# Shaping a minibinder against SecB

SecB is a bacterial chaperone that holds newly made proteins unfolded for export. The target here is SecB from Capnocytophaga, possibly just one domain of it. The site combines an N-terminal loop and strand, a largely hydrophobic helical surface, and a loop near the C-terminus.

Target sequence: MKRQPKISLEGTFVQNLSFKRKHSDEPILETKIAISPYVNFDEEQDKKYMVMFDGKFENSLFDLSLQFVTIFSTEETIDEEFKTSELVRVNSLAIAFPFVRSFISTFSINAGIPPFILPAYNFSEKE

Starting binder, 90 residues: HKKRKLSDLKYPPNQDAVIYAAIGLGGGLSEETILSFLDFYLDEEDADEILEALIRIRKENPDDPEKIFEEAVNYLEAYLKENGMLIPEQ

Folding the sequences together gives this model.
Amino acid sequence: MKRQPKISLEGTFVQNLSFKRKHSDEPILETKIAISPYVNFDEEQDKKYMVMFDGKFENSLFDLSLQFVTIFSTEETIDEEFKTSELVRVNSLAIAFPFVRSFISTFSINAGIPPFILPAYNFSEKE
Amino acid sequence: HKKRKLSDLKYPPNQDAVIYAAIGLGGGLSEETILSFLDFYLDEEDADEILEALIRIRKENPDDPEKIFEEAVNYLEAYLKENGMLIPEQ
């Protein structure tokens, strides 16, 4: 029997988005970036979970807040060992984060704000 | 030898996928975790072949995560491009 992926991507969506352009004559020197990943498990879903990114981005030109959601499905039923596994803490984040980067890039172009670089995170490091 | 179109992959890998696999390899992630990352993007045959090569790179460069990263990126880019499986930049 052919090996199946242990996790798969079901989809993405934006839960919250807030953008406010500022009235400022100050130059943009640096964009303050705060991105906080969070994993959500629903007791009624034994093979699905969500990876969420709460992002805040601000400078003299704008404030942007984002809650970006990635939905994963699993081959096997989710148990407590899975919830603390490297699959969740490392692979899920590494797979999901590029979607956040792509959304930010597209949003910035369409919103008429300068692009800003999301940092590359080493998701294999423990916190 | 074998050739695949990007449309044959459910989640065609891009440069980010290459970078994160190489970071994980150099950072000492378990073989199971690396394989599971590869399985997300690739069929079993490709994932197994790549894993074997990546583990060899790590074994041949003990205590040198920067060299492991560089060699892993080079290997992954070459393998995926040669097989038509890497999303072009731009």

All structures and binding outcomes here are computed, with none measured. Each trial makes swaps in the binder and is compared with the baseline, the best design up to that point.

## The target's strand and helical surface

Trial 1 pairs Y11F with F40V. The binder's Y11 rests on target L9 and hydrogen-bonds to its backbone, while F40, in the second helix, packs against target I7, S8, L9 and I95. The variant ranks far lower, and no reliable complex is predicted. Losing the tyrosine hydroxyl, shrinking the ring at 40 to a valine, or both could be responsible.

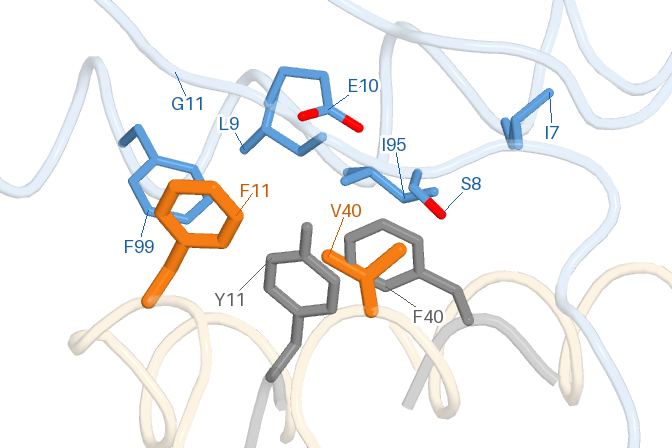
F40V and Y11F near target I7, L9 and I95, with old side chains gray, new ones orange and target residues blue. Here and below, any dashes link polar atoms that lie close in one sampled model; a bond that most other predictions lack is treated as absent in the text.

Trial 2 makes S36A and F37W in the second helix. S36 only grazes target K6, L87 and N91, and F37 lies against target N91 and I95. This design ranks lower. W37 adds target A94 and A36 meets target Q4, but the binder loses E32's salt bridge to target K6 and some contact with target R3. The larger ring may shift the helix, though the serine's loss could also matter.

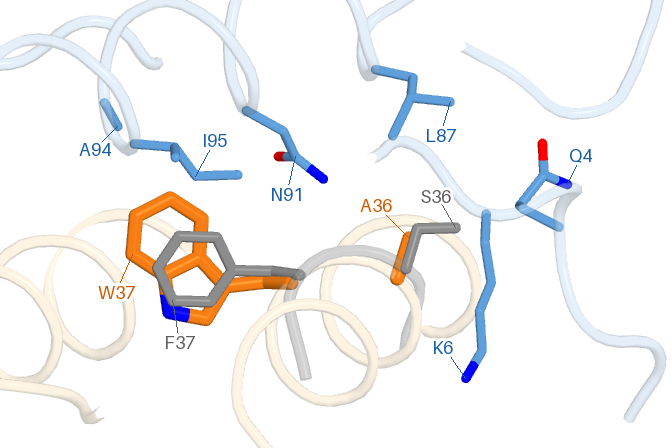
F37W and S36A beside target Q4, N91, A94 and I95.

## The target's arginines and the binder's framework

Trial 3 combines D16E and E44V. D16, in the first helix, touches target P98 and forms a salt bridge with target R101. E44, in the third, pairs with target R3 and hydrogen-bonds to its backbone. The ranking falls far lower, with no dependable binding pose. Valine cannot pair with arginine, and the longer glutamate may misplace the charge at 16.

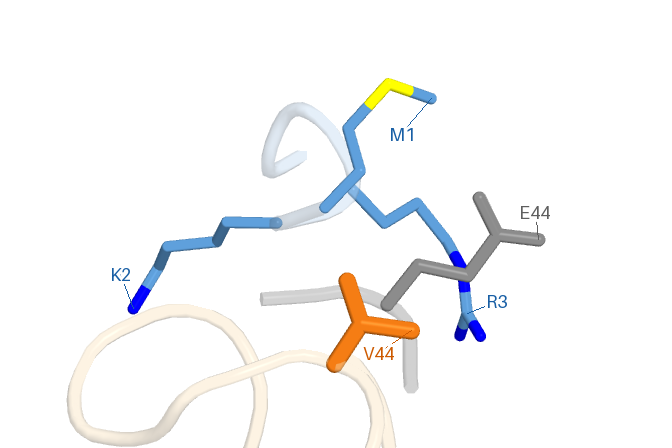
E44V next to target M1, K2 and R3.

Trial 4 introduces G26A in the first helix and I87L in a binder loop. Neither original residue touches the target steadily. The design ranks higher and becomes the baseline, so both swaps carry forward. The new residues make no steady contact either, leaving the gain unexplained by contacts. Alanine favors a helix more than glycine does, so a steadier binder is one possibility.

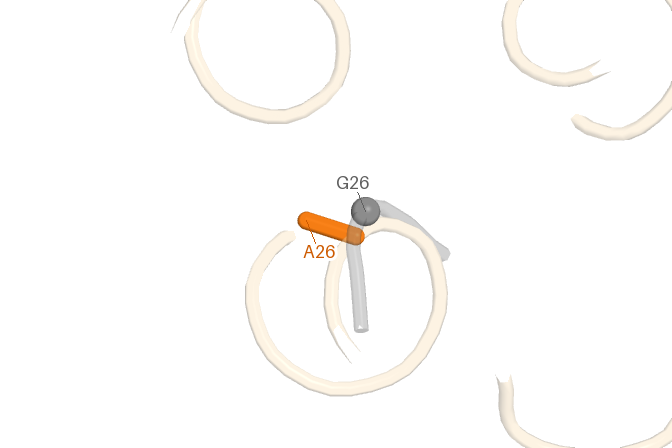
G26A, with no target residue close enough to draw.

Trial 5 tests Y11M and E44Q, at the residues that engage target L9 and R3. It ranks far lower. M11 lies against target F99 instead of L9, and binder Y41 loses target I95. Q44 keeps its packing and backbone hydrogen bond with target R3 but, being neutral, forms no salt bridge. Either the lost strand contact or the lost charge could account for the drop.

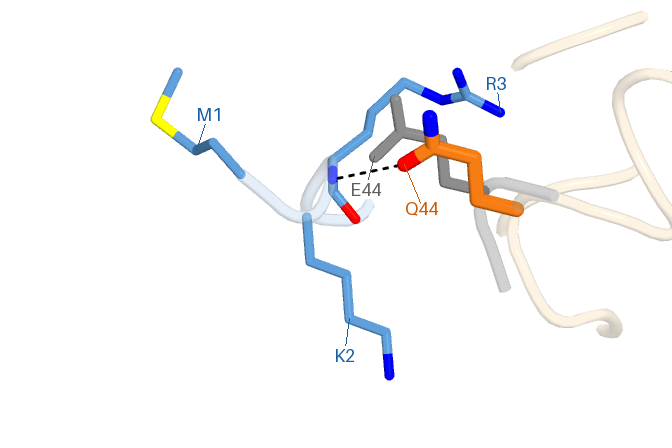
E44Q beside target M1, K2 and R3.

## The binder's loop around target E86

Trial 6 joins L29F to D48G. L29, in the loop after the first helix, sits against target E86, V90 and S124, and D48 forms a salt bridge with target R3. The result ranks far lower and yields no trustworthy pose. A rigid ring may crowd the loop, while glycine removes a charge and may loosen the third helix.

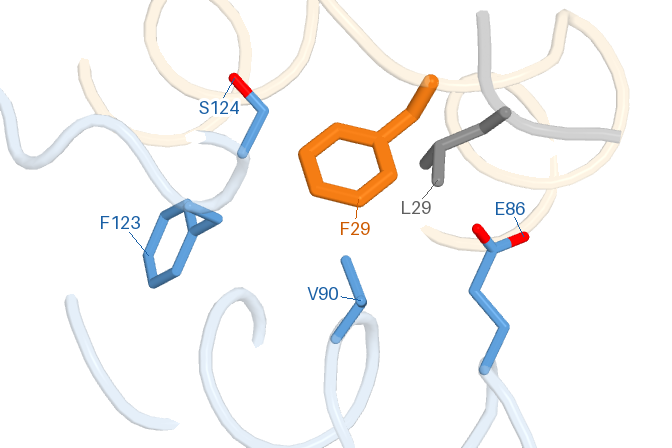
L29F among target E86, V90, F123 and S124.

Trial 7 changes the same leucine with L29K and shortens an acid facing target R3 with E44D. The ranking is essentially unchanged, and neither swap is kept. K29 preserves the leucine's packing, adding a salt bridge to target E86 and a hydrogen bond to the backbone of target S124. D44 pairs with target R3 and K6 but loses the backbone hydrogen bond. Binder I23, S30 and E32 also lose contacts, so gains and losses may cancel.

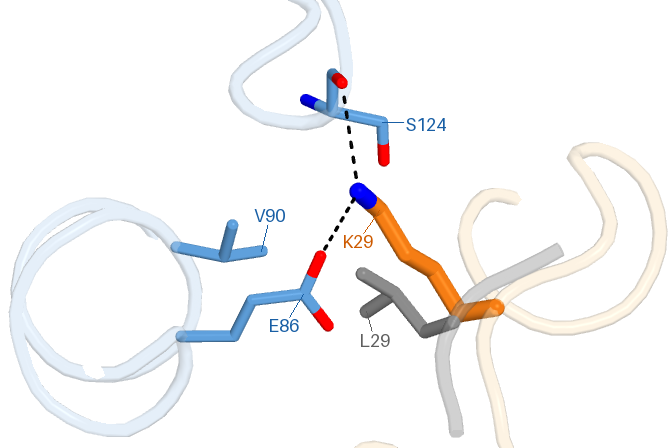
L29K with target E86, V90 and S124.

Trial 8 brings T33N and L35Q to the second helix. T33 hydrogen-bonds to target E86 and, through its backbone, to target N91, while L35 leans on target R3. This variant ranks about level with the baseline, which stays in place. N33 retains those bonds and adds one to the backbone of target L87, and Q35 still lies against the arginine. Both positions appear to accept a polar side chain that preserves the existing contacts.

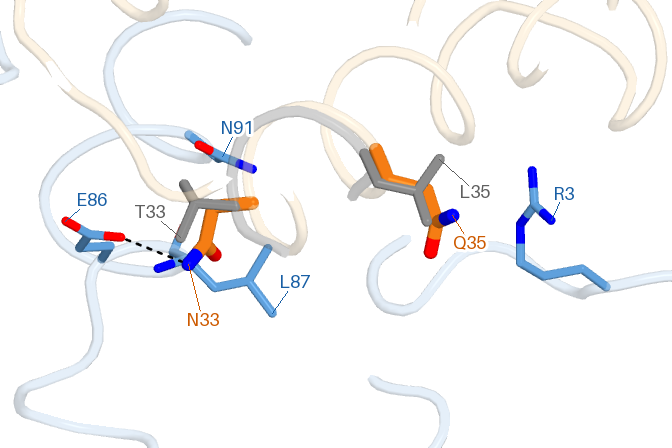
T33N and L35Q with target R3, E86, L87 and N91.

In trial 9, L29A and T33S trim two residues that touch target E86. The pair ranks lower. A29 has no steady contact, and S33 keeps its backbone bond to target N91 but no longer hydrogen-bonds to target E86. Compared with the tolerated K29 and N33, these side chains probably have too little reach.

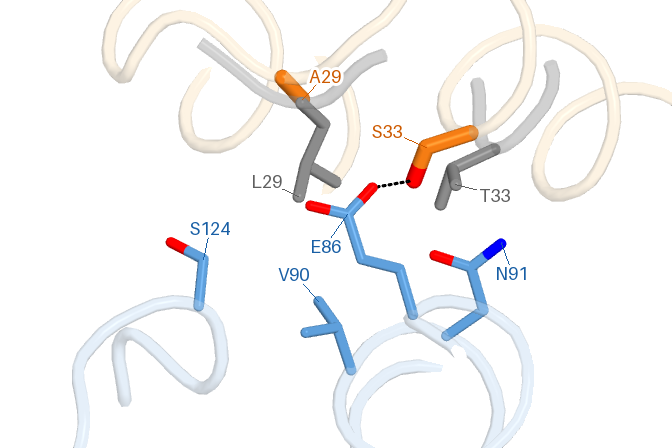
T33S and L29A near target E86, V90, N91 and S124.

## The binder's helices and their neighboring loops

Trial 10 applies S36T and F40I. S36 brushes the target lightly, whereas F40 spans its strand and I95. The design ranks far lower, with no credible complex. Both replacements branch close to the backbone, which helices tend to disfavor, and isoleucine may not cover what the flat ring did.

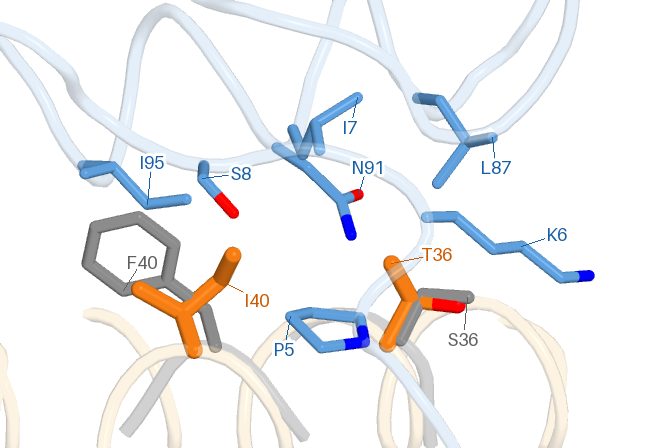
F40I and S36T near target K6, I7, N91 and I95.

Trial 11 couples L35A, at the leucine touching target R3, with F40W, at the ring between target strand and helix. Far lower is where it ranks, and the prediction finds no convincing pose. Tryptophan may be too large for this space, although alanine at 35 could also leave the arginine poorly supported.

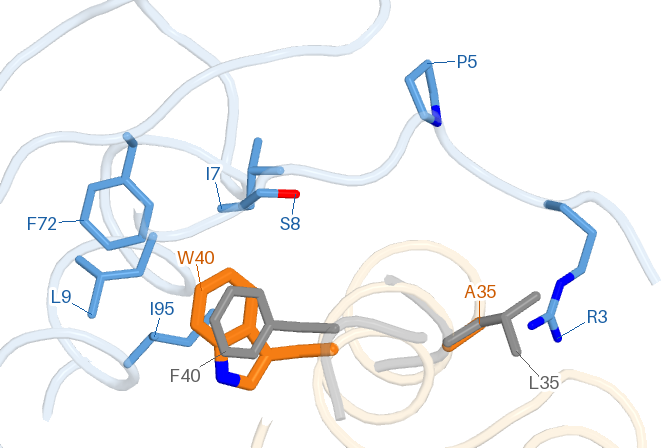
F40W and L35A near target R3, I7, L9 and I95.

Trial 12 uses I23T and L29A. I23, in the first helix, packs against target N122, and L29 covers target E86, V90 and S124. These swaps rank far lower. T23 only skims target S124, A29 again lacks steady contact, and binder Y20 loses target P98. Shrinking both side chains probably leaves this side of the interface underpacked, despite new contacts with target M1 and Q4.

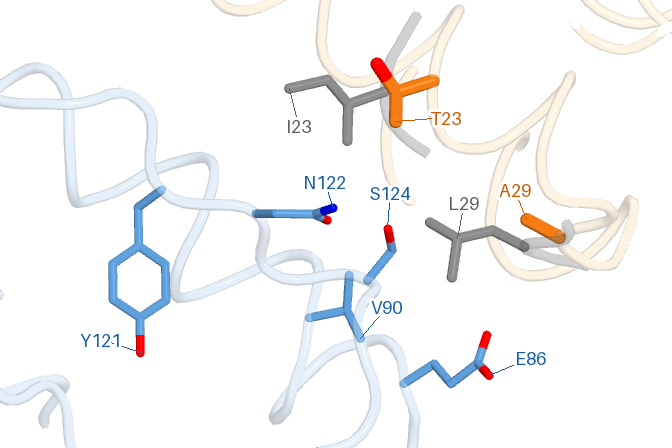
L29A and I23T near target E86, V90, N122 and S124.

Trial 13 carries F40L and E44Y, altering the ring on the target's strand and an acid paired with target R3. It ranks far lower, without a well-defined complex. Leucine keeps the hydrophobic character but not the ring shape, and tyrosine gives up the negative charge. Either could matter.

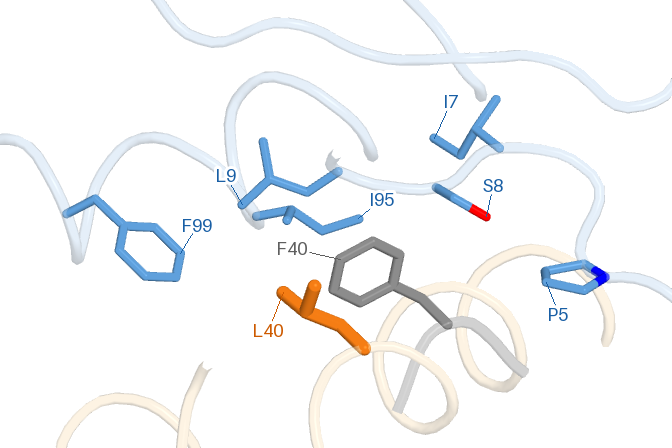
F40L beside target I7, L9, I95 and F99.

Trial 14 repeats F40L at the strand, now with S30N, at a loop serine that hydrogen-bonds to target E86. Again the variant ranks far lower and has no reliable pose. The serine's bond disappeared in trial 7 with no net penalty, so suspicion falls more on F40L, though asparagine could disturb the loop itself.

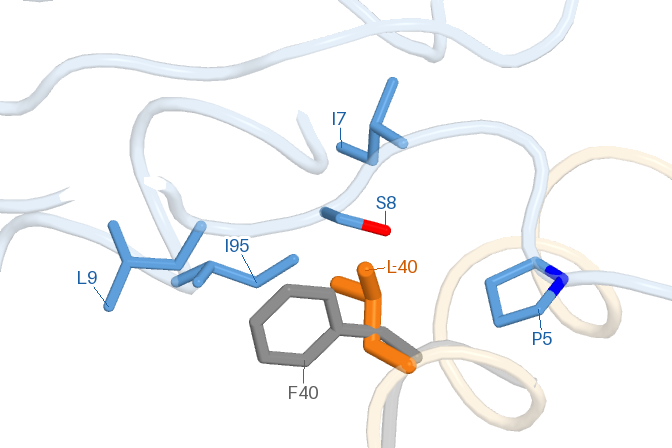
F40L, laid onto the earlier design's pose, near target I7, L9 and I95.

## The charged contacts and the hydrophobic surface between them

Trial 15 sets D16E alongside D48A, changing the aspartates paired with target R101 and R3, respectively. The outcome is a far lower ranking, with the pose left uncertain. As in trial 3, D16E accompanies the loss of an acid facing target R3, so its own effect remains unknown.

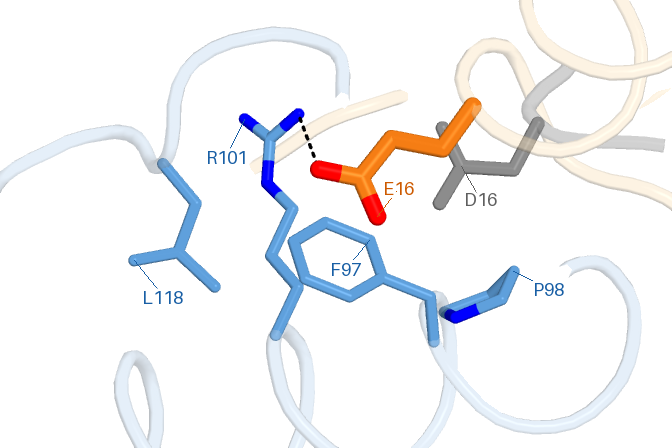
D16E near target F97, P98, R101 and L118.

Trial 16 places glutamate at two positions through Y11E and D48E. Y11 holds target L9, and D48 pairs with target R3. This combination ranks far lower, and no dependable complex emerges. A charge is probably a poor replacement for a ring against leucine. D48E keeps its charge, but the extra length may not fit.

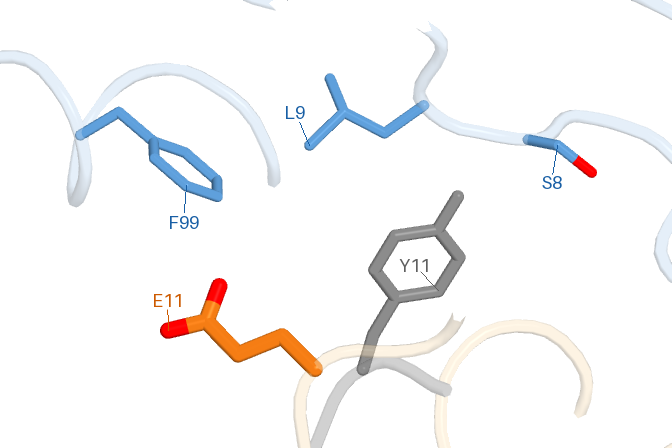
Y11E, laid onto the earlier design's pose, near target S8, L9 and F99.

Trial 17 combines G24F with L29K. G24, in the first helix, scarcely reaches target S124, and L29 rests on target E86, V90 and S124. The design ranks higher, and both swaps enter the baseline. F24 packs against target V90 and A94, while K29 again bonds to target E86 and the backbone of S124. As in trial 7, binder I23, S30 and E32 lose contacts. The ring plausibly helps by covering hydrophobic surface that glycine could not, but neither swap is tested alone.

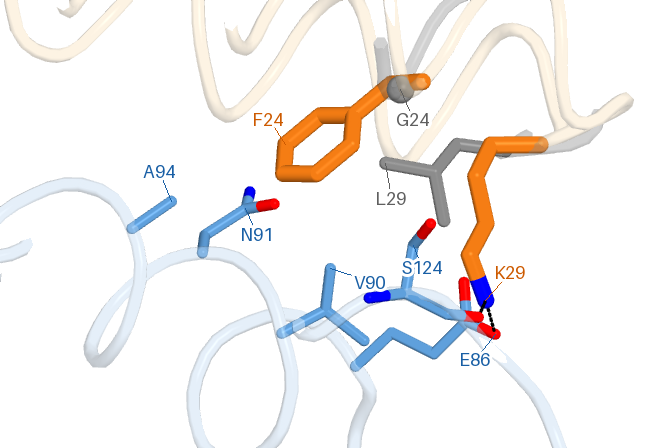
L29K and G24F with target E86, V90, A94 and S124.

## The whole interface

The best design overall comes from trial 17 and carries G24F, G26A, L29K and I87L. It ranks far higher than the start, and its interface is predicted with confidence.

Final binder: HKKRKLSDLKYPPNQDAVIYAAIFLAGGKSEETILSFLDFYLDEEDADEILEALIRIRKENPDDPEKIFEEAVNYLEAYLKENGMLLPEQ

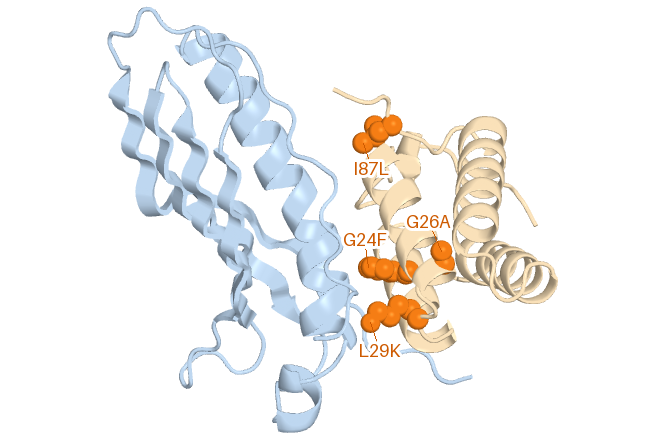
The final complex, with the target pale blue, the binder pale orange and side chains that differ from the start as orange spheres.

The predictions favor an aromatic core on this target. Binder Y11 holds target L9, F40 spans the target's strand and I95, and Y20, F24, F37 and Y41 cover the helical surface around target V90, A94 and I95. Every variant that replaces Y11 or F40 ranks far lower, although each includes a second swap.

Around that core, the predictions favor complementary charges: binder D39, E44 and D48 at target R3, and D16 at target R101. Aspartate also seems acceptable at 44. Near target E86, they favor a long, flexible side chain at 29, such as lysine or leucine, and a hydrogen-bonding threonine or asparagine at 33. Away from the target, A26 and L87 are favored as a pair.

The changes to avoid, judging from these paired predictions, are replacing Y11 or F40, neutralizing the acids at 44 and 48, and shrinking the side chains at 23, 29 and 33. Added bulk needs a suitable place: the design with F24 ranks higher, while those with F29, W37 or W40 rank lower.